Client: What is the target, and where is the site?

Consultant: It is a DUF4279 domain-containing protein from an unclassified Deinococcus, possibly just one domain. The site spans strands bearing charged and hydrophobic side chains, plus a neighbouring loop.

Client: Here is the target: MSTLSVKFVASGEFNVKDFTSIAGVSPTRCIEKGERFSNKIPRISEKNRWEYSLPRDSSDIDLDQQVARLTSVFTPNEKAIARFKEECDITYTVLCYFGKSKDSPMPSVFLTSETLSSLSRLRFDIDVDIIEN

And the starting binder, a nanobody: QVQLVESGGGLVQAGGSLRLSCAASGYTNDDYVFGWFRQAPGKEREGVAAMYLSSGRALYADSVKGRFTISRDKGKNTVYLQMDSLKPEDTATYYCAAEKPIKGDDEFSHWGQGTQVTVSS

In silico complex, binder last:
Amino acid sequence: MSTLSVKFVASGEFNVKDFTSIAGVSPTRCIEKGERFSNKIPRISEKNRWEYSLPRDSSDIDLDQQVARLTSVFTPNEKAIARFKEECDITYTVLCYFGKSKDSPMPSVFLTSETLSSLSRLRFDIDVDIIEN
Amino acid sequence: QVQLVESGGGLVQAGGSLRLSCAASGYTNDDYVFGWFRQAPGKEREGVAAMYLSSGRALYADSVKGRFTISRDKGKNTVYLQMDSLKPEDTATYYCAAEKPIKGDDEFSHWGQGTQVTVSS
């Protein structure tokens, strides 16, 4: 069964509490520079990270809808979020991960102009990765 | 799509050395972290070393620190694991893996097929 996971990551040299304040959104995970991602591998975060994921059914593979839902969380403060990027060394990325099952057709990537406009106003890059399970 | 092929495994006496190679293709920039993982029969797979290609920074599990060294050869798109002072407990199938640093997950998306290392006492 094919899956889709979508999350927002702010990564860089910035104060995570300051970003929380200007975005008006609590993160689902913060990792500070030098902290481990997990105990399973010898890997640390080389930058401060601020992550947000919506609770959702991973079998819902509608990319445009999932990205639009995620960006809508940030839209109320989009000007402040965009300005913060100009003031700090920070990147904004919407990470999209398709898990394609072997027997499924190749997923098509489609984003409406409305969704693309929202990404642009927020200064959010989008990264879509498709991996056959 | 990133593709990874390991080589260099074999049988070696305790205290000996081996050098594993991971030939990598299908990526166009240094925005990757490469990891070496190992799995012994009946055990969970564990990460033993990782290298960020952009910075060259290397990290090691405590169990191999000081004995294993991860490195790369840019010209050959190859990542190495030099294993010195090998112990019988290092016996495992070794896997090369790669992921983008921005993902921030403990699971890597791209894996090689594995190469066997056996350390006899």

How should I read the results?

Consultant: All structures and binding changes here are computed predictions, not observations. Numbering runs sequentially along each chain, without an antibody scheme. Each mutant is compared with the reference, the best design so far.

Client: What about R57T with E107D? In CDR2, Arg57 rests against target Ile44; in CDR3, Glu107 has no stable contact.

Consultant: Predicted binding is improved, and this becomes the reference. Thr57 and binder Ser55 hydrogen-bond to target Glu46, while Asp107 stays unengaged. Binder Lys100 gains a salt bridge to target Asp129; binder Asp105 loses one to target Lys7. Neither edit can be credited alone.

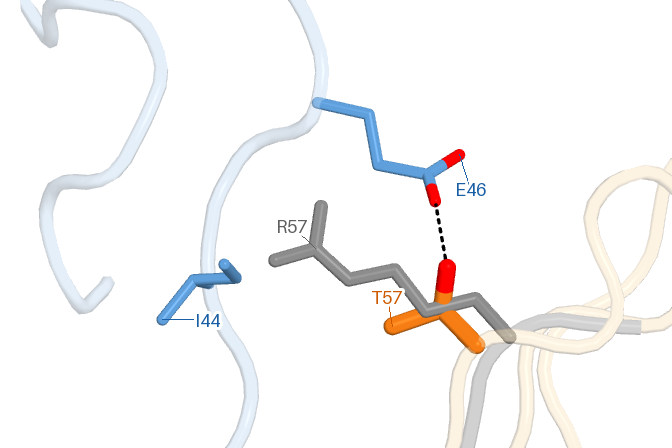
R57T beside target Ile44 and Glu46, with the old side chain gray, the new orange and target residues blue. In every panel, a dashed line is a polar contact in that particular model; the text goes by what most predictions agree on, which may be fewer bonds.

Client: And Y52R? This CDR2 tyrosine hydrogen-bonds to target Arg43 and the Ile44 backbone, and touches Glu46.

Consultant: It is predicted to strengthen binding and joins the reference. Arg52 forms a salt bridge with target Glu46, and binder Asp107 gains one with target Lys40. A positive charge probably suits Glu46 better than the ring.

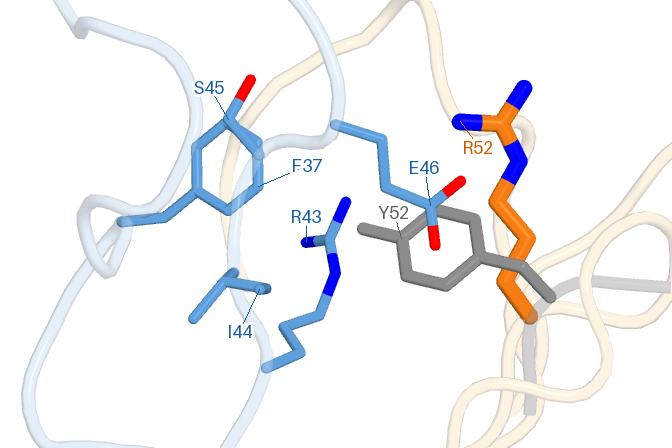
Y52R with target Arg43, Ile44 and Glu46.

Client: What of K103Y in CDR3? Lys103 lies against target Tyr97, its backbone hydrogen-bonding to target Lys7 and Arg49.

Consultant: It is expected to hurt greatly. No reliable binding arrangement emerges, so contacts cannot explain the loss.

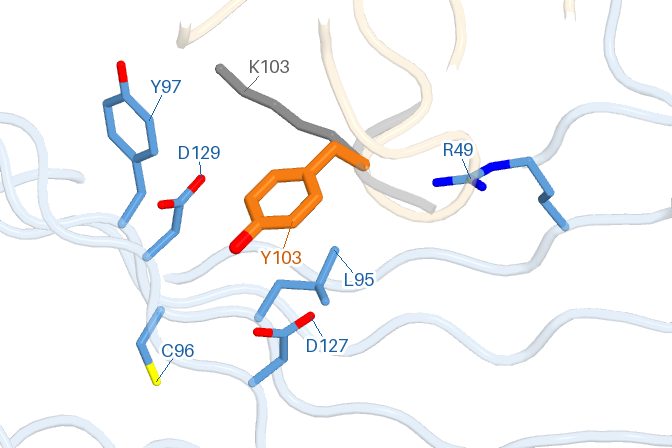
K103Y near target Arg49, Tyr97 and Asp129.

Client: And D106G? This CDR3 aspartate nestles against target Ser38, Lys40 and Ile41, hydrogen-bonding to Ser38 and forming a salt bridge with Arg43.

Consultant: Predicted binding is sharply reduced. Glycine only grazes target Phe37 and Ile41, and binder Asp107 loses its salt bridge. Despite some new contacts elsewhere, the aspartate seems needed to anchor this basic target loop.

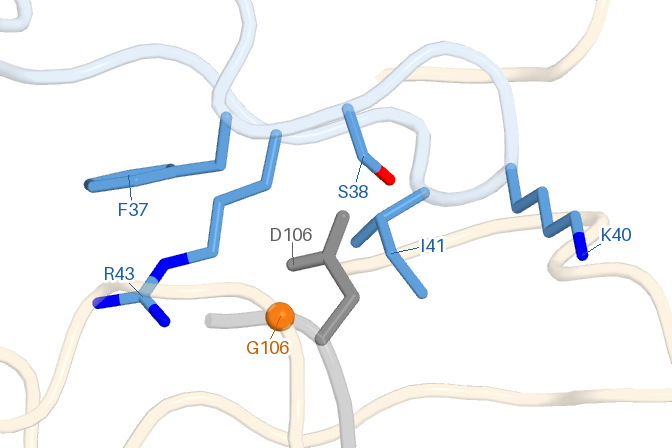
D106G with target Ser38, Lys40, Ile41 and Arg43.

Client: How about S55T with D107N? Ser55 in CDR2 hydrogen-bonds to target Glu46, and Asp107 pairs with target Lys40.

Consultant: Predicted binding is essentially unchanged, so the reference stays. Thr55 only brushes Glu46, and Asn107 has no lasting contact, suggesting that both original bonds are dispensable.

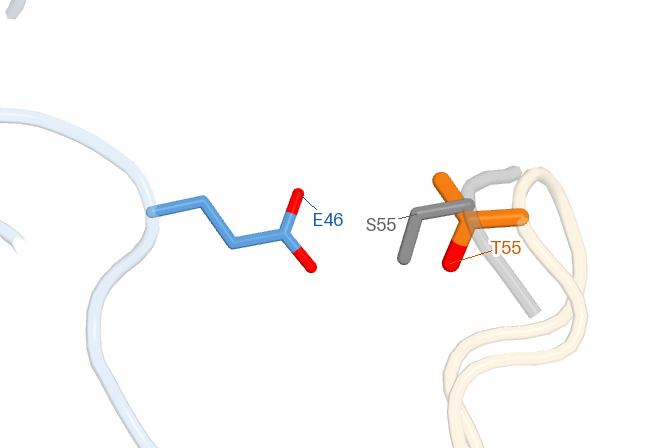
S55T beside target Glu46.

Client: What does G104Y do? This CDR3 glycine's backbone hydrogen-bonds to target Arg29.

Consultant: The mutant is far inferior by the score. Tyr104 keeps that bond and meets target Phe37, Arg43 and Arg49, but binder Asp106 and Asp107 lose their salt bridges, and binder Lys103 its bond to target Lys7. The added bulk probably displaces CDR3.

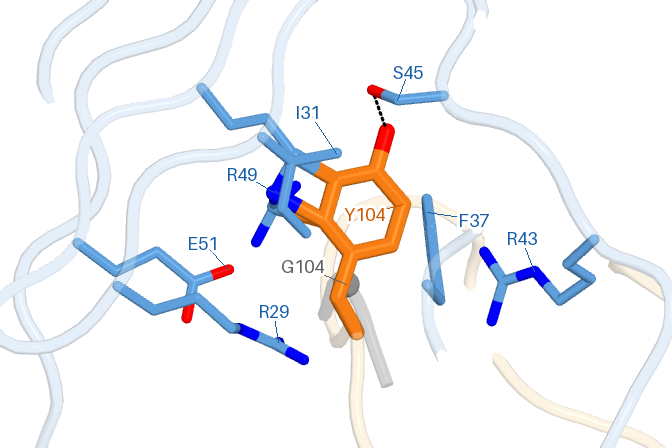
G104Y among target Arg29, Phe37, Arg43 and Arg49.

Client: And E99W? Glu99 in CDR3 makes only glancing contact with target Tyr97.

Consultant: It is predicted to weaken binding severely, leaving the binder's placement uncertain. Tryptophan may be too large here, though no contacts confirm that.

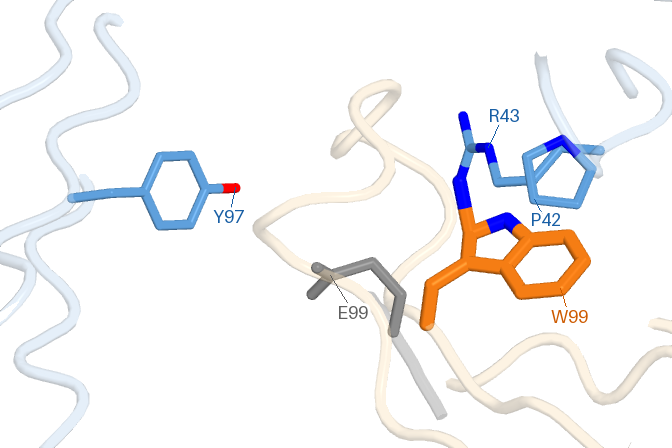
E99W near target Pro42, Arg43 and Tyr97.

Client: What about G104R, at the glycine whose backbone bonds to target Arg29?

Consultant: That is expected to hurt badly. There is no dependable structure, but a long cation near target Arg29 and Arg49 could add repulsion to crowding.

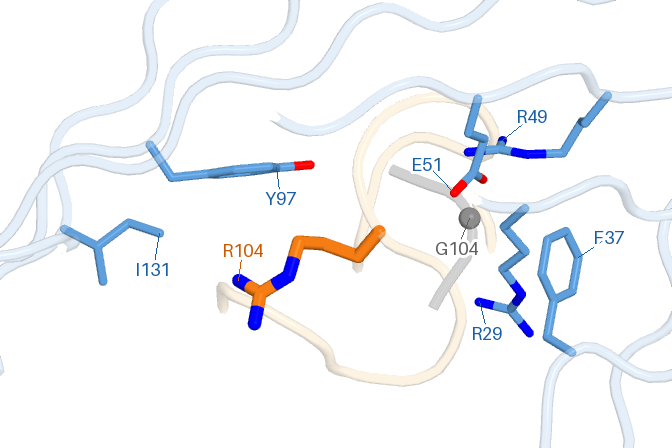
G104R with target Arg29, Arg49 and Glu51.

Client: And D106N with D107A? These aspartates pair with target Arg43 and Lys40, respectively.

Consultant: Predicted binding is greatly reduced, with no trustworthy geometry. Since an earlier mutant tolerates a neutral residue at 107, I suspect the edit at 106, but this pair cannot separate them.

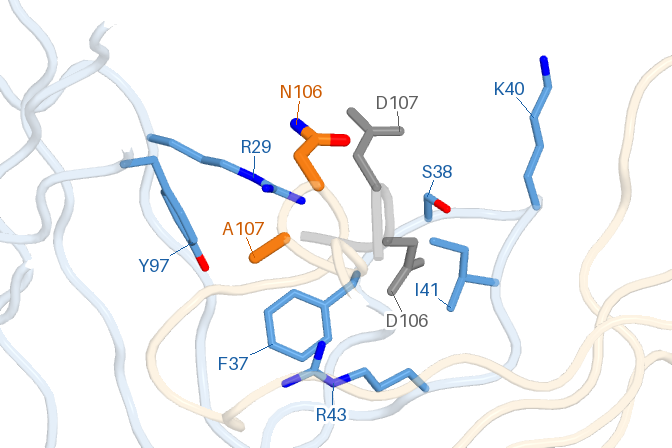
D106N and D107A near target Ser38, Lys40 and Arg43.

Client: How does I102R with D106N fare? Ile102 in CDR3 touches target Leu95 and bonds through its backbone to target Arg49; Asp106 holds target Ser38 and Arg43.

Consultant: By the score it is far inferior, and its placement is unresolved. Putting charge against leucine, removing the aspartate's charge, or both could be responsible.

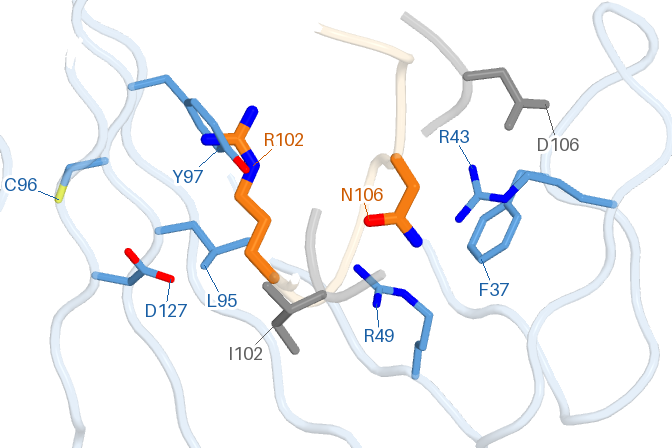
I102R and D106N, laid onto the earlier design's pose, with target Arg43, Arg49 and Leu95.

Client: And K100R? Lys100 in CDR3 forms salt bridges with target Asp127 and Asp129.

Consultant: It is expected to help, and enters the reference. Arg100 keeps both bridges; at target Glu46, binder Arg52 adds packing and binder Thr57 loses its hydrogen bond. Arginine's broad charged group may span two aspartates better, though the contacts do not settle this.

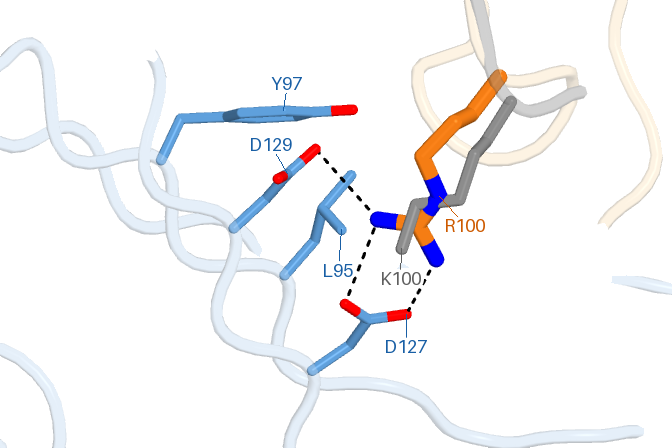
K100R beside target Asp127 and Asp129.

Client: What does K103Y do in this reference? Lys103 still contacts target Lys7, Arg49 and Tyr97.

Consultant: Again predicted binding is much reduced, without a credible arrangement. Perhaps a rigid ring cannot fit where flexible lysine does.

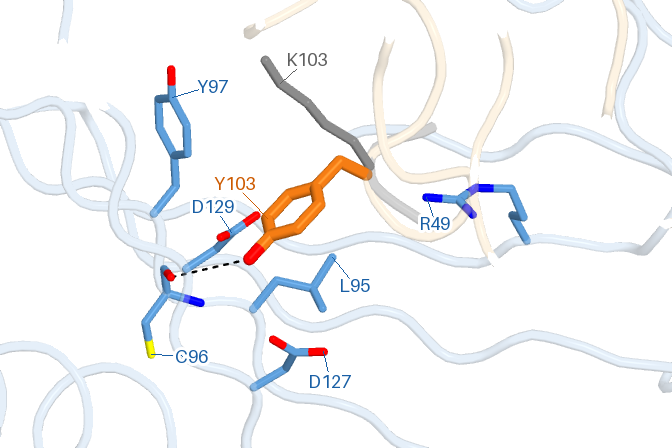
K103Y with target Arg49, Leu95 and Tyr97.

Client: And G104D, replacing the glycine bonded to target Arg29?

Consultant: It is predicted to weaken binding greatly. Asp104 keeps that bond and even gains a salt bridge with target Arg49, yet the same neighbouring bonds vanish as with tyrosine. Aromatic, positive and negative replacements all lose, which points to limited space or a backbone shape that needs glycine.

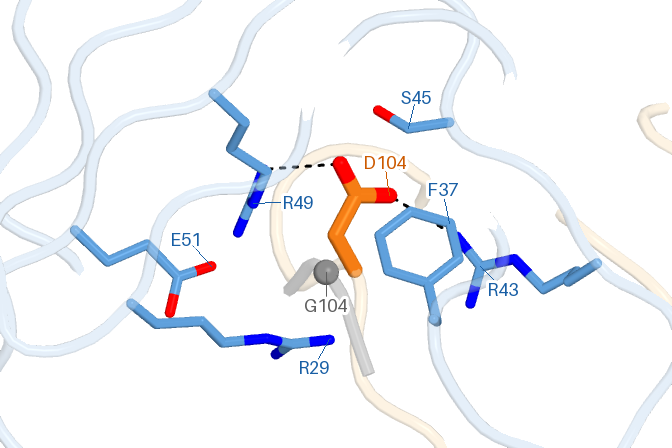
G104D among target Arg29, Phe37 and Arg49.

Client: What about S55G? Ser55 now just skims target Glu46.

Consultant: The mutant is inferior by the score. Gly55 has no persistent contact, although binder Ser109 gains a hydrogen bond to target Tyr97. Contacts explain little here; glycine may loosen CDR2.

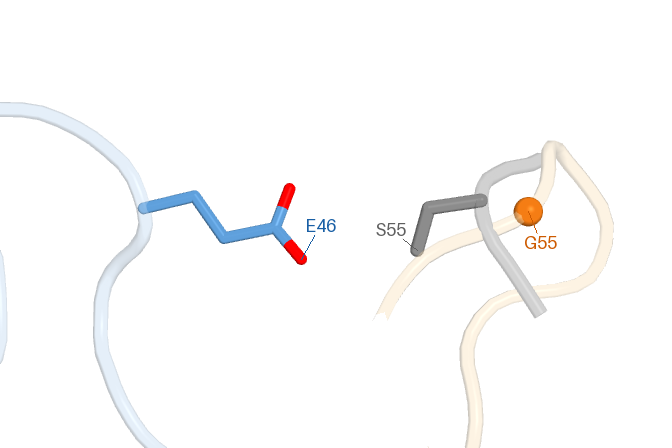
S55G near target Glu46.

Client: And V33Q? Val33 in CDR1 sits against target Arg43.

Consultant: It is expected to hurt substantially, and the binder cannot be placed with confidence. A longer, polar side chain may spoil the close fit against that arginine.

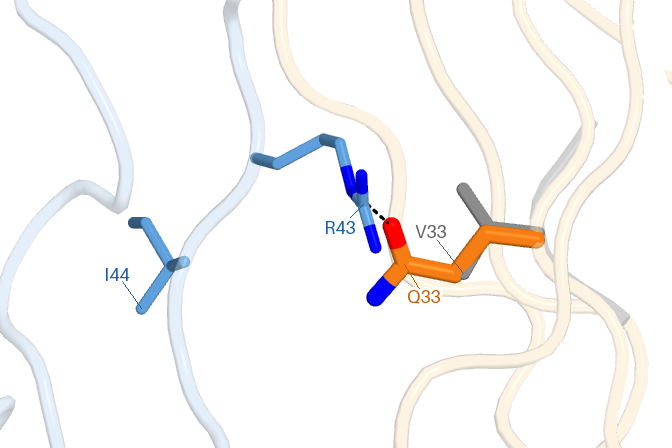
V33Q beside target Arg43 and Ile44.

Client: How about S109F? Ser109 in CDR3 leans on target Ile131.

Consultant: Predicted binding is steeply reduced. Phe109 finds no stable contact. Binder Lys103 gains a salt bridge to target Asp129, but binder Gly104 and Asp105 lose their backbone bonds to target Arg29 and Arg43. The ring probably shifts CDR3.

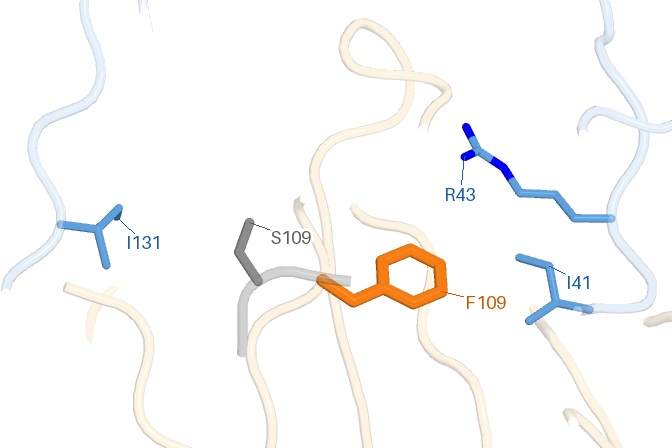
S109F with target Ile41, Arg43 and Ile131.

Client: Which design is best overall?

Consultant: The one carrying Y52R, R57T, K100R and E107D, far superior to the start by the score and with a confidently predicted interface: QVQLVESGGGLVQAGGSLRLSCAASGYTNDDYVFGWFRQAPGKEREGVAAMRLSSGTALYADSVKGRFTISRDKGKNTVYLQMDSLKPEDTATYYCAAERPIKGDDDFSHWGQGTQVTVSS

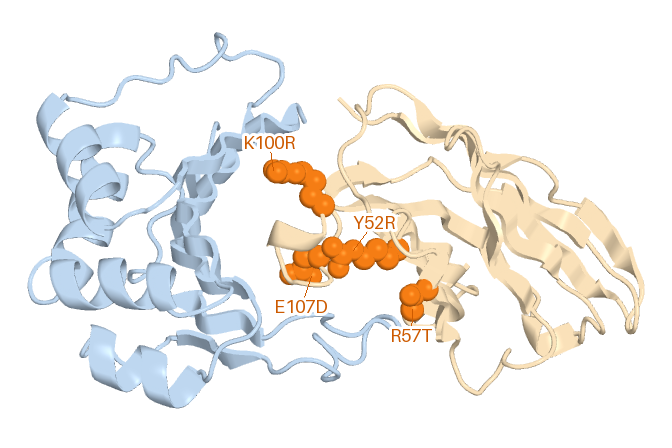
The final complex, target pale blue and binder pale orange, with side chains that differ from the start as orange spheres.

Client: So what does this target want from a binder?

Consultant: The predictions favor matched charges: binder Arg52 for target Glu46, binder Arg100 for target Asp127 and Asp129, and binder Asp106 for target Arg43. They favor keeping nonpolar Val33 against target Arg43 and, less certainly, Ile102 against target Leu95. Binder Phe37, Leu59 and Phe108 also cover the target loop, though no edit tests them.

In CDR3, they favor preserving the backbone hydrogen bonds from positions 102 to 105, with lysine at 103 and glycine at 104; position 107 looks more forgiving. They argue against large aromatics at 99, 103 or 109, glycine at 55, and removing the charge at 106. Even a new salt bridge can accompany a predicted loss when neighbouring bonds give way.